Tuning a minibinder against a HigA2-like helix-turn-helix protein

The starting design is a helical minibinder of 89 residues. It lays its first helix across a largely hydrophobic face of the target, a HigA2-like helix-turn-helix domain-containing protein from Bdellovibrionales, with its N-terminal loop and its second and fourth helices at the edges.

Target sequence: MRKNTKYSSITAHNSEEIAVALGIASEVDRAFIKYKVKLSSMAVRAISNSNLTVKEIVVKSGVARSKVSAIKNGALAGISCDLFIKVITATGAKLSFKMAA

Starting design: QKYSLLQIIFLTLEIKFEQISKVLTPKEAVKEMNKTFDNAEKLLKENGESEETIKEFREFRKDFIKKFKEGKIPNKGLIDEAFATLFYQ

This is the structural model for those sequences.
Amino acid sequence: MRKNTKYSSITAHNSEEIAVALGIASEVDRAFIKYKVKLSSMAVRAISNSNLTVKEIVVKSGVARSKVSAIKNGALAGISCDLFIKVITATGAKLSFKMAA
Amino acid sequence: QKYSLLQIIFLTLEIKFEQISKVLTPKEAVKEMNKTFDNAEKLLKENGESEETIKEFREFRKDFIKKFKEGKIPNKGLIDEAFATLFYQ
């Protein structure tokens, strides 16, 4: 059995805990990390569910092919939030926001 | 979708560097980045990451700090390239 790994499977939910451990003091920065991981997860799922090709998403979204491919493969760094939103929308998925009190 | 610890570390480094490079001198920025790098190495070890993974991360750290000290201001493109090298090898 391999060593016990605390962070073997990371989602948006536990990404903020990791940011704290990395010494990120800003609550704004920690939230942004969490939201970017959420958007990436949503984009990956939207692409998978759409059955659209990378080329079709490029045409519909206007996002560069290299960025669409990276988003599909779960990239986080180097992808701005607006690109995630454009790709999700191009798949036909409906993105909604709710602000908790 | 599930993410690796290394992916979250690199996202965090990108965000922190973009912010501190706007408001700190290069010397101050190196100091702050090294604190984050120290914490990242600690997390990789605590998570039981392979010695090879930790060695590769240290090489990235060494190269990143060297380039920054040489006055080669890293931008988003340079961080993306470094991430791709480590993540998509």

On the first helix, binder Leu5, Ile8, Leu11, Thr12 and Ile15 cover a patch that includes target Ile10, Ile18, Leu22, Ile33 and Leu76, while binder Glu14 forms a salt bridge with target Lys36. All structures here are computed, and each reported effect rests on a prediction of interface quality, with nothing measured. Mutations are always in the binder, and the residues they touch are the target's. Each design is built on and compared with the best so far, the template.

What does T12V do? Thr12, in the first helix, rests against target Leu22, Ile24 and Ile33. The modelled interface improves, and this design becomes the template. Valine keeps those partners and adds Ala19. It has nearly the shape of threonine, with a methyl in place of the hydroxyl, so it probably spares the cost of burying a polar group among hydrocarbon side chains.

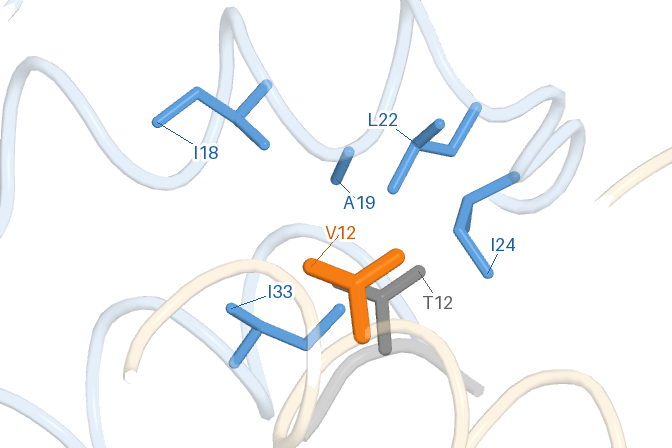
T12V beside target Ala19, Leu22, Ile24 and Ile33, with the old side chain gray, the new one orange and the target's residues blue. Each close-up shows one of several predicted models, with close polar atoms joined by dashes; a bond that most other predictions lack is treated as absent in the text.

How does I9M/D80H fare? Ile9, in the first helix, lies on target Leu22, and Asp80, in the fourth, now only grazes Gly78. The modelled interface improves, so both mutations are carried forward. Met9 hardly reaches Leu22, whereas His80 settles along Gly78, Ile79 and Ser80. The ring may cover this target loop better than a small carboxylate, though the two mutations' effects cannot be separated.

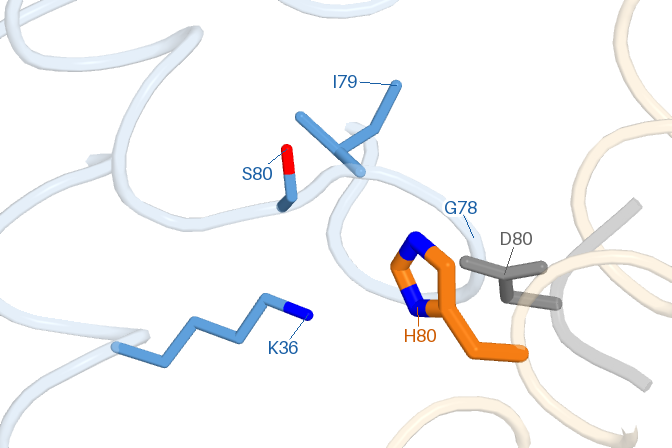
D80H with target Lys36, Gly78, Ile79 and Ser80.

What about T25P? Thr25 sits in a binder loop and has no lasting contact with the target. The modelled interface is essentially unchanged, and the template stays. Proline makes no contact either, and the loop apparently accepts its rigid backbone.

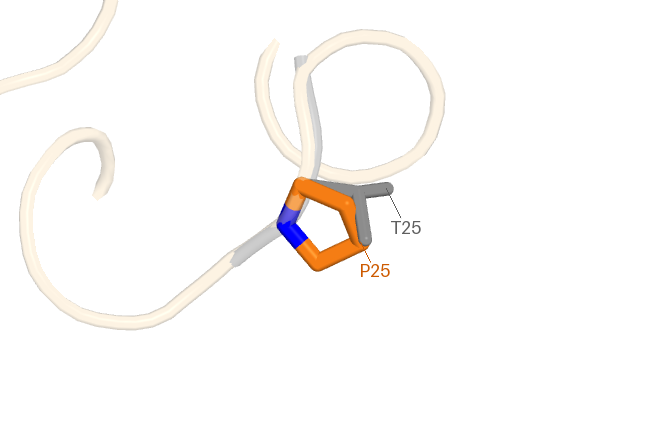
T25P, with no target residue near enough to draw.

What happens with Q7F/E14D, both in the first helix? Gln7 hydrogen-bonds to the backbone of target Asn73 and Gly74. Glu14 pairs with Lys36, touches Ala77 and hydrogen-bonds to the backbone of Gly78. The modelled interface deteriorates sharply. Phe7 merely leans on Gly74, and Asp14 keeps only Ala77. Phenylalanine has no hydrogen-bonding group and aspartate is a carbon shorter than glutamate, so either could account for the loss by leaving polar partners unmet.

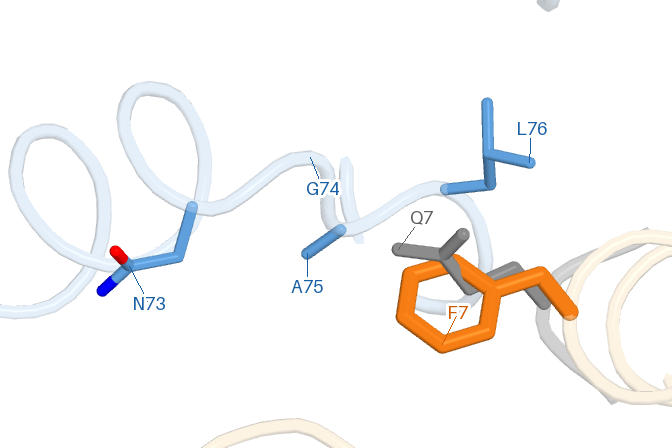
Q7F with target Asn73, Gly74, Ala75 and Leu76.

Where does E14H/K16S lead? Glu14 again starts with Lys36, Ala77 and Gly78, while Lys16, on the same helix, lies against target Ile24 and hydrogen-bonds to the backbone of Gly23. The modelled interface deteriorates badly. The binder shifts position, His14 retains only Ala77, and Ser16 just brushes Ile24. The two long side chains may brace the helix against the target loops on either side, but their separate roles are unresolved.

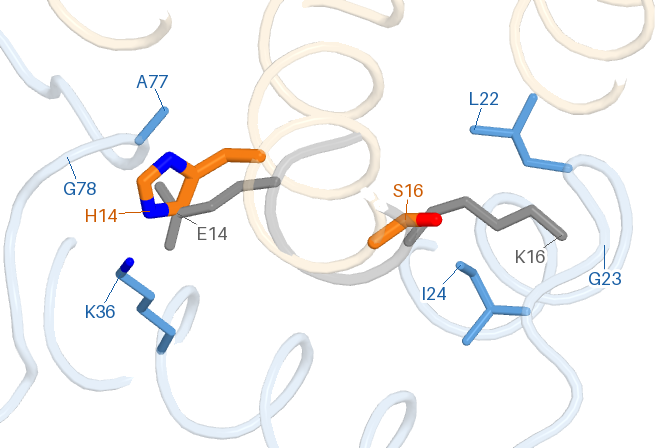
E14H/K16S with target Leu22, Gly23, Ile24, Lys36, Ala77 and Gly78.

How does the N-terminal end respond to Y3W/L5N? Tyr3, in the opening loop, fits among target Ile10, Val37, Ser40, Gly74 and Leu76. It hydrogen-bonds to Ser40 and the backbone of Ser41, and pairs backbone to backbone with Ile10. Leu5 touches Tyr7, Ile10 and Ile18. The modelled interface deteriorates. Trp3 finds no steady partner, Asn5 only skims Ile18, and binder Gln1 and Lys2 lose contacts too. Tryptophan may be too large for the pocket, asparagine too polar for the isoleucines, or both.

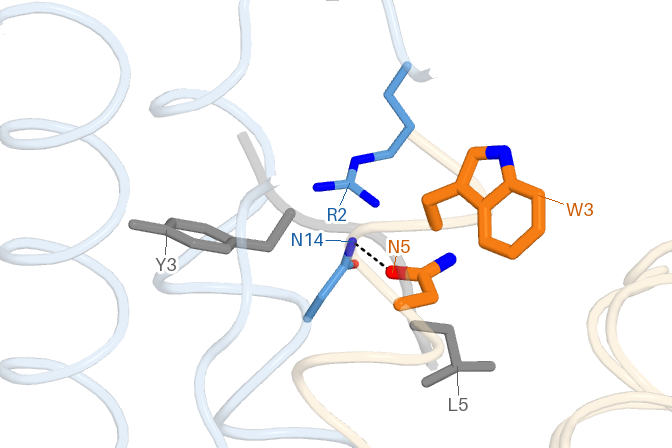
Y3W/L5N with target Arg2 and Asn14, the old binder overlaid on the new pose.

What does K16Y do on its own? Lys16 runs alongside target Ile24 and bonds to the Gly23 backbone. The modelled interface deteriorates steeply. Tyr16 touches Ile24 and Asp29, the hydrogen bond is gone, and the binder shifts, rearranging the contacts of its N-terminal loop. A rigid, neutral ring seems a poor substitute for a flexible, positive chain here.

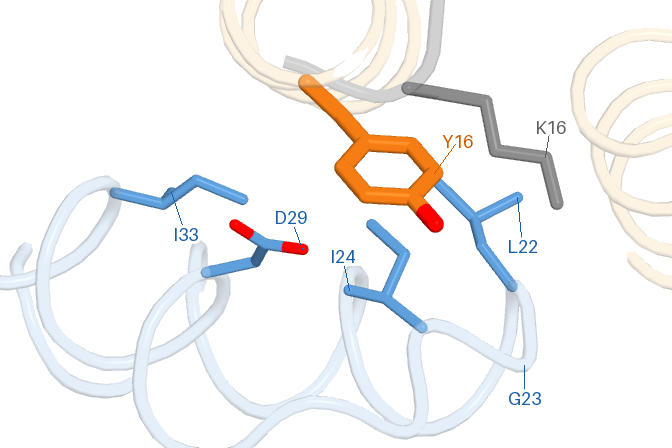
K16Y with target Leu22, Gly23, Ile24, Asp29 and Ile33.

What is the effect of H80W? His80, in the fourth helix, lies along target Gly78, Ile79 and Ser80. The modelled interface deteriorates. Trp80 touches only Ala77, and binder Gln7 and Glu14 lose their links to target Asn73 and Lys36. The larger ring probably cannot sit where histidine does and unsettles its surroundings.

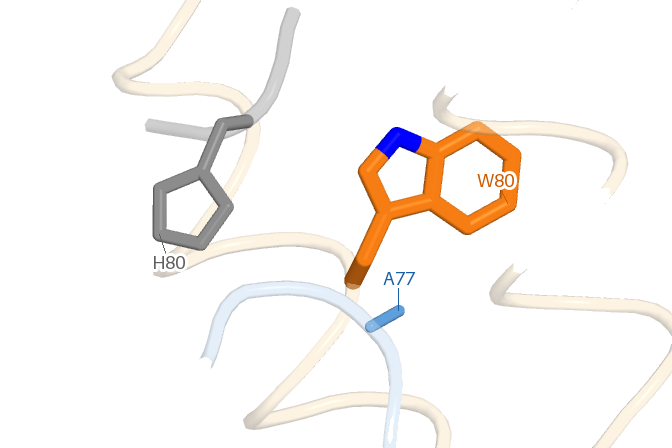
H80W with target Ala77, the old binder overlaid on the new pose.

And Y88Q, near the end of the same helix? Tyr88 nestles against target Lys67, Ala70, Ala75, Gly78 and Ile79, hydrogen-bonds to the Ala77 backbone, and uses its own backbone to bond with Ser66. The modelled interface deteriorates here. Gln88 holds none of these contacts. Glutamine can form hydrogen bonds, but it lacks the broad ring that likely seats tyrosine in this hollow.

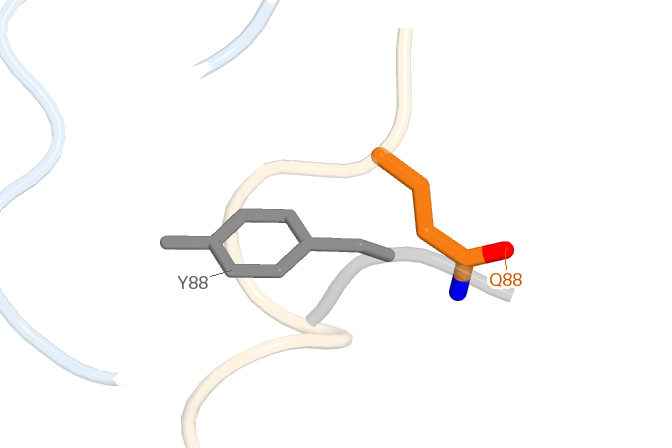
Y88Q, the old binder overlaid on the new pose, with no target residue near enough to draw.

What comes of I8F/L11M, in the middle of the first helix? Ile8 meets target Ile10, Ser15, Ile18 and Val37, and Leu11 meets Ile33, Lys36 and Leu76. The modelled interface deteriorates, and the pair is dropped. Phe8 gains Ile33 as Met11 loses it, while binder Leu5 and Val12 slip away from target Ile10 and Ala19. Both replacements are hydrophobic, which suggests that shape matters in this patch, though either could be responsible.

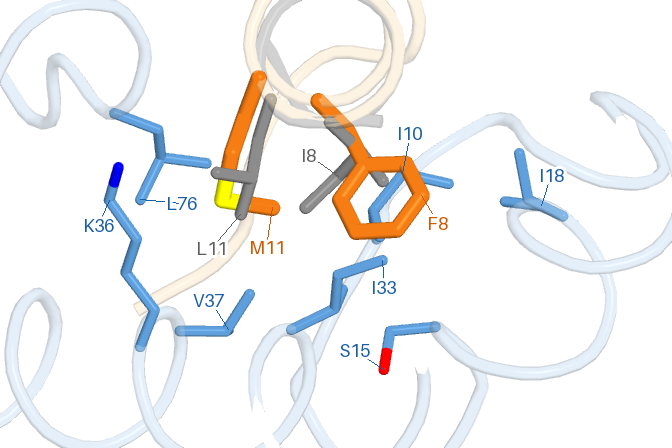
I8F/L11M with target Ile10, Ser15, Ile18, Ile33, Lys36, Val37 and Leu76.

What does I15S change? Ile15, further along that helix, touches target Ile24, Asp29, Phe32 and Ile33. The modelled interface holds about level, and the template is kept. Serine retains only Ile33, so the contacts would suggest a loss and do not explain the result. This position evidently needs less bulk than it appears to.

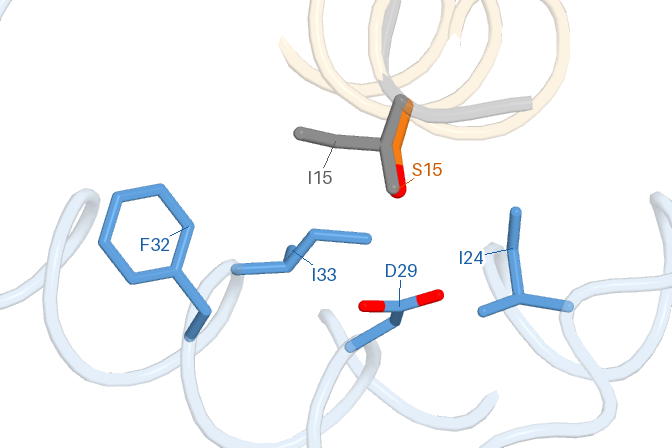
I15S with target Ile24, Asp29, Phe32 and Ile33.

What about Y3H/I15V? Tyr3 fills its pocket between target Ile10, Val37, Ser40, Gly74 and Leu76, and Ile15 again faces Ile24, Asp29, Phe32 and Ile33. The modelled interface improves, making this the new template. His3 keeps the hydrogen bond to Ser40 and touches Ser41, Gly74 and Leu76, but gives up Ile10 and Val37. Val15 keeps all of isoleucine's partners. Smaller side chains may let the binder settle more comfortably, though neither mutation can claim the gain alone. The salt bridge from binder Glu14 to target Lys36 disappears, so it seems dispensable.

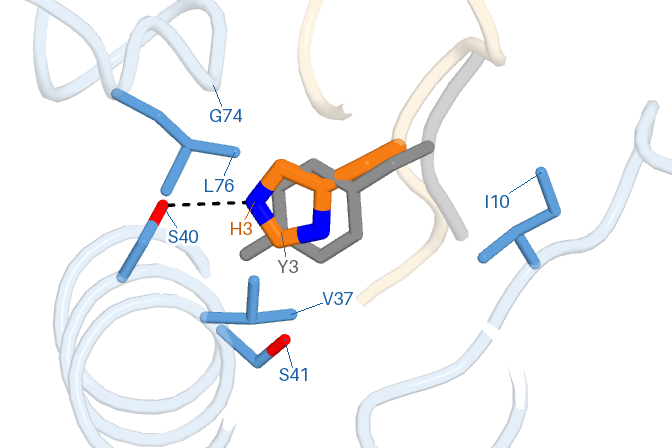
Y3H with target Ile10, Val37, Ser40, Ser41, Gly74 and Leu76.

How does L5M compare? Leu5, early in the first helix, now rests on target Ile10 and Ile18. The modelled interface is much the same, so leucine stays. Met5 keeps only Ile18, which binder Met9, Val12 and Leu43 also come to touch. The hydrophobic cover seems simply to be redistributed.

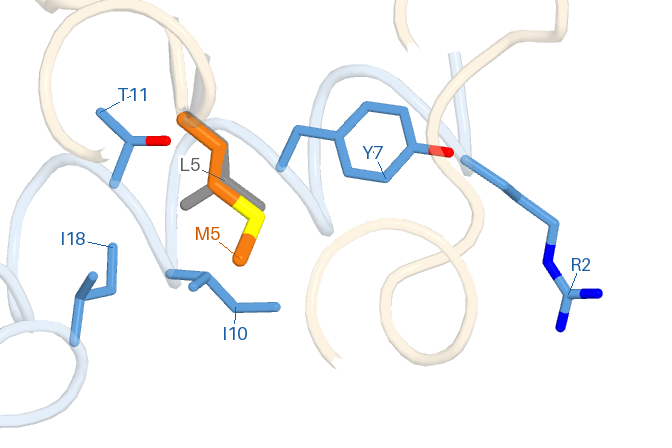
L5M with target Arg2, Tyr7, Ile10, Thr11 and Ile18.

What follows from E46D? Glu46, in the second helix, has no regular partner on the target. The modelled interface neither improves nor deteriorates appreciably, and the mutation is left behind. Aspartate keeps the charge and likewise stays clear of the target.

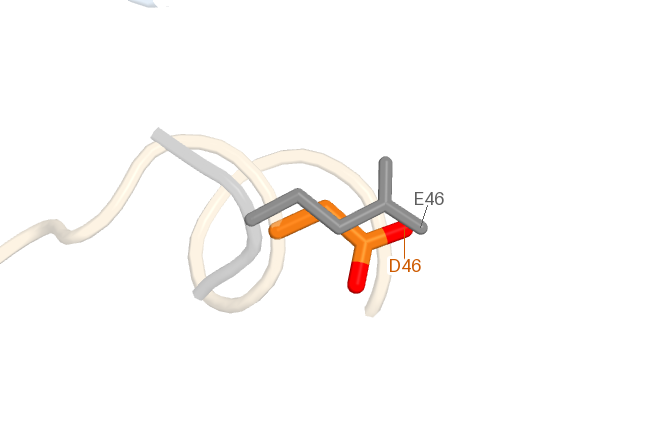
E46D, with no target residue close enough to show.

And N39K, also in the second helix? Asn39 by now only brushes target Leu22. The modelled interface shows no real change, leaving the template as it is. Lys39 grazes Ala21 and Leu22, neutral residues that offer its charge nothing to pair with.

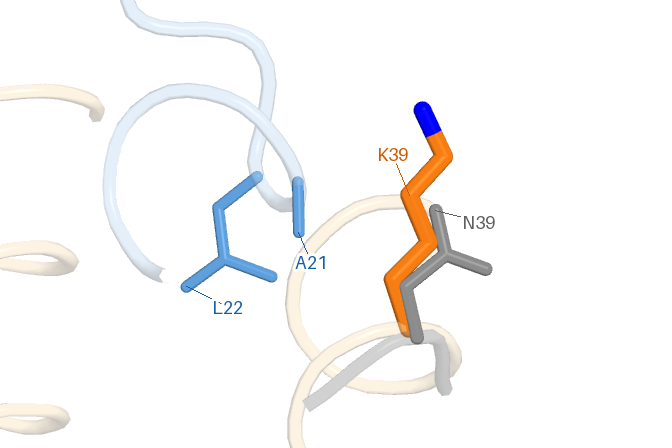
N39K with target Ala21 and Leu22.

What happens with K16R/E59D? Lys16 lies against target Gly23 and Ile24 and bonds to the Gly23 backbone, while Glu59, in the third helix, makes no steady contact. The modelled interface stays about level, and neither mutation is kept. Arg16 preserves the packing without the hydrogen bond, and Asp59 remains out of contact. Set beside serine and tyrosine, this suggests that a long, flexible, positive side chain matters more at position 16 than that particular bond.

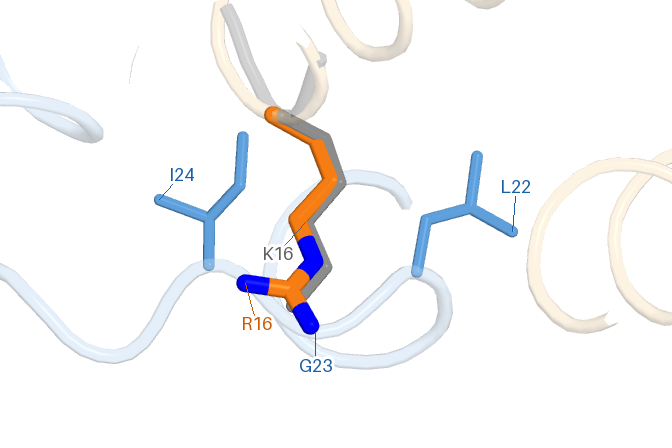
K16R with target Leu22, Gly23 and Ile24.

What does G48Y/A84Q bring? Gly48 is in a loop with no lasting target contact, and Ala84, in the fourth helix, touches target Gly78. The modelled interface is effectively unchanged, so the template stands. Tyr48 finds no partner, while Gln84 keeps Gly78 and hydrogen-bonds to Lys67. An exposed hydrogen bond competes with water, which may be why it adds so little.

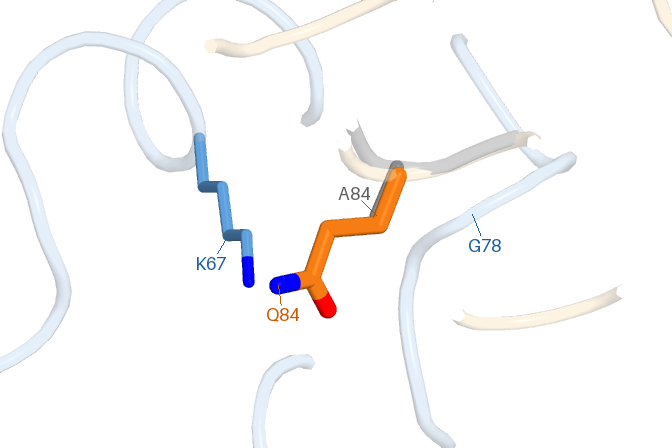
A84Q with target Lys67 and Gly78.

How does F10V/F83Y turn out? Phe10, in the first helix, just reaches target Ala77, and Phe83, in the fourth, sits against it. The modelled interface deteriorates. Val10 now touches Ala77, but Tyr83 loses it, and binder His80 lets go of target Ser80. The smaller valine or the added hydroxyl may disturb how these two helices fit together around Ala77.

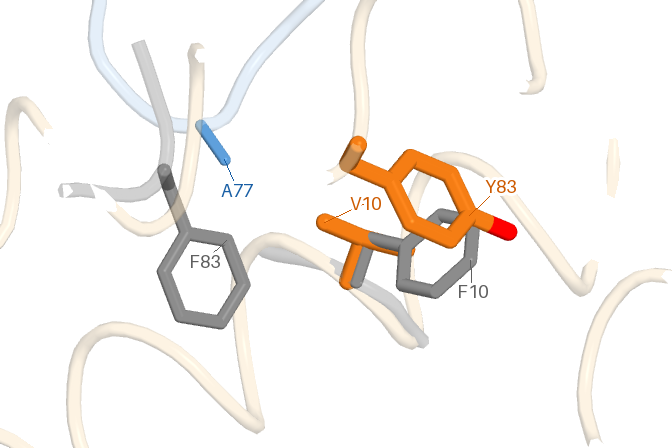
F10V/F83Y with target Ala77, the old binder overlaid on the new pose.

What does A40L do? Ala40, in the second helix, touches target Leu22. The modelled interface deteriorates severely. Leu40 still meets Leu22, but binder Met9 loses that residue, and Val15 and Lys16 lose their packing against target Ile24 and Gly23. Even the return of the Glu14 salt bridge does not compensate. The larger side chain probably wedges the first helix away from this part of the target.

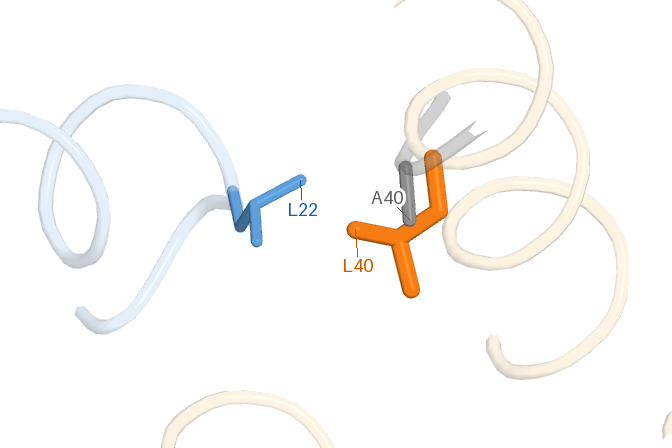
A40L with target Leu22.

The best design overall therefore carries Y3H/I9M/T12V/I15V/D80H. Its modelled interface improves greatly on the start, and the prediction is a confident one.

Final design: QKHSLLQIMFLVLEVKFEQISKVLTPKEAVKEMNKTFDNAEKLLKENGESEETIKEFREFRKDFIKKFKEGKIPNKGLIHEAFATLFYQ

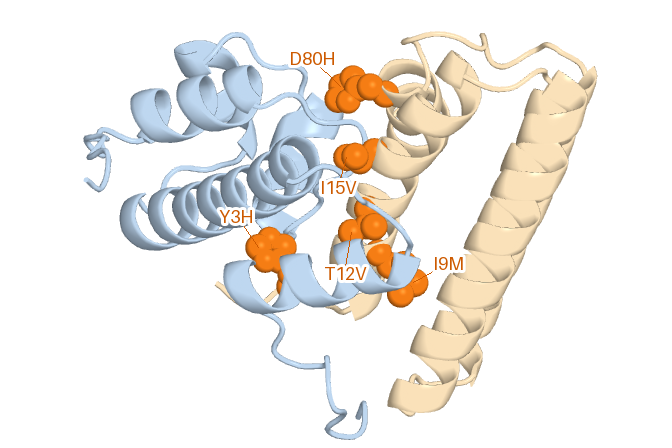
The final complex, with the target pale blue, the binder pale orange and the side chains that differ from the start as orange spheres.

For this target, the predictions favor a helix that presents modestly sized aliphatic side chains to the patch running from target Ile10 and Ile18 to Leu22, Ile24 and Ile33. Binder Leu5, Ile8, Leu11 and Val12 fill that role, and valine at position 12 is the one gain traced to a single mutation. Position 5 also accepts methionine, and position 15 tolerates smaller residues. Binder position 40, beside target Leu22, should stay small.

Around that core, the predictions favor Gln7 and Glu14 for their hydrogen bonds to the target backbone between Asn73 and Gly78, and lysine or arginine at position 16 beside target Gly23 and Ile24. Histidine suits position 3, next to target Ser40, and position 80, along target Gly78 to Ser80, although each arrived with a second mutation. The fourth helix also does best with Phe83 on target Ala77 and with Tyr88 in the hollow by target Ala70 and Ile79.

The clearest things to avoid are tyrosine at 16, leucine at 40, tryptophan at 80 and loss of the ring at 88. Large aromatics at 3, 7 and 8, and replacements for Glu14, are suspect too, though they were only tried in pairs. Changes at the rim or away from the target make little predicted difference.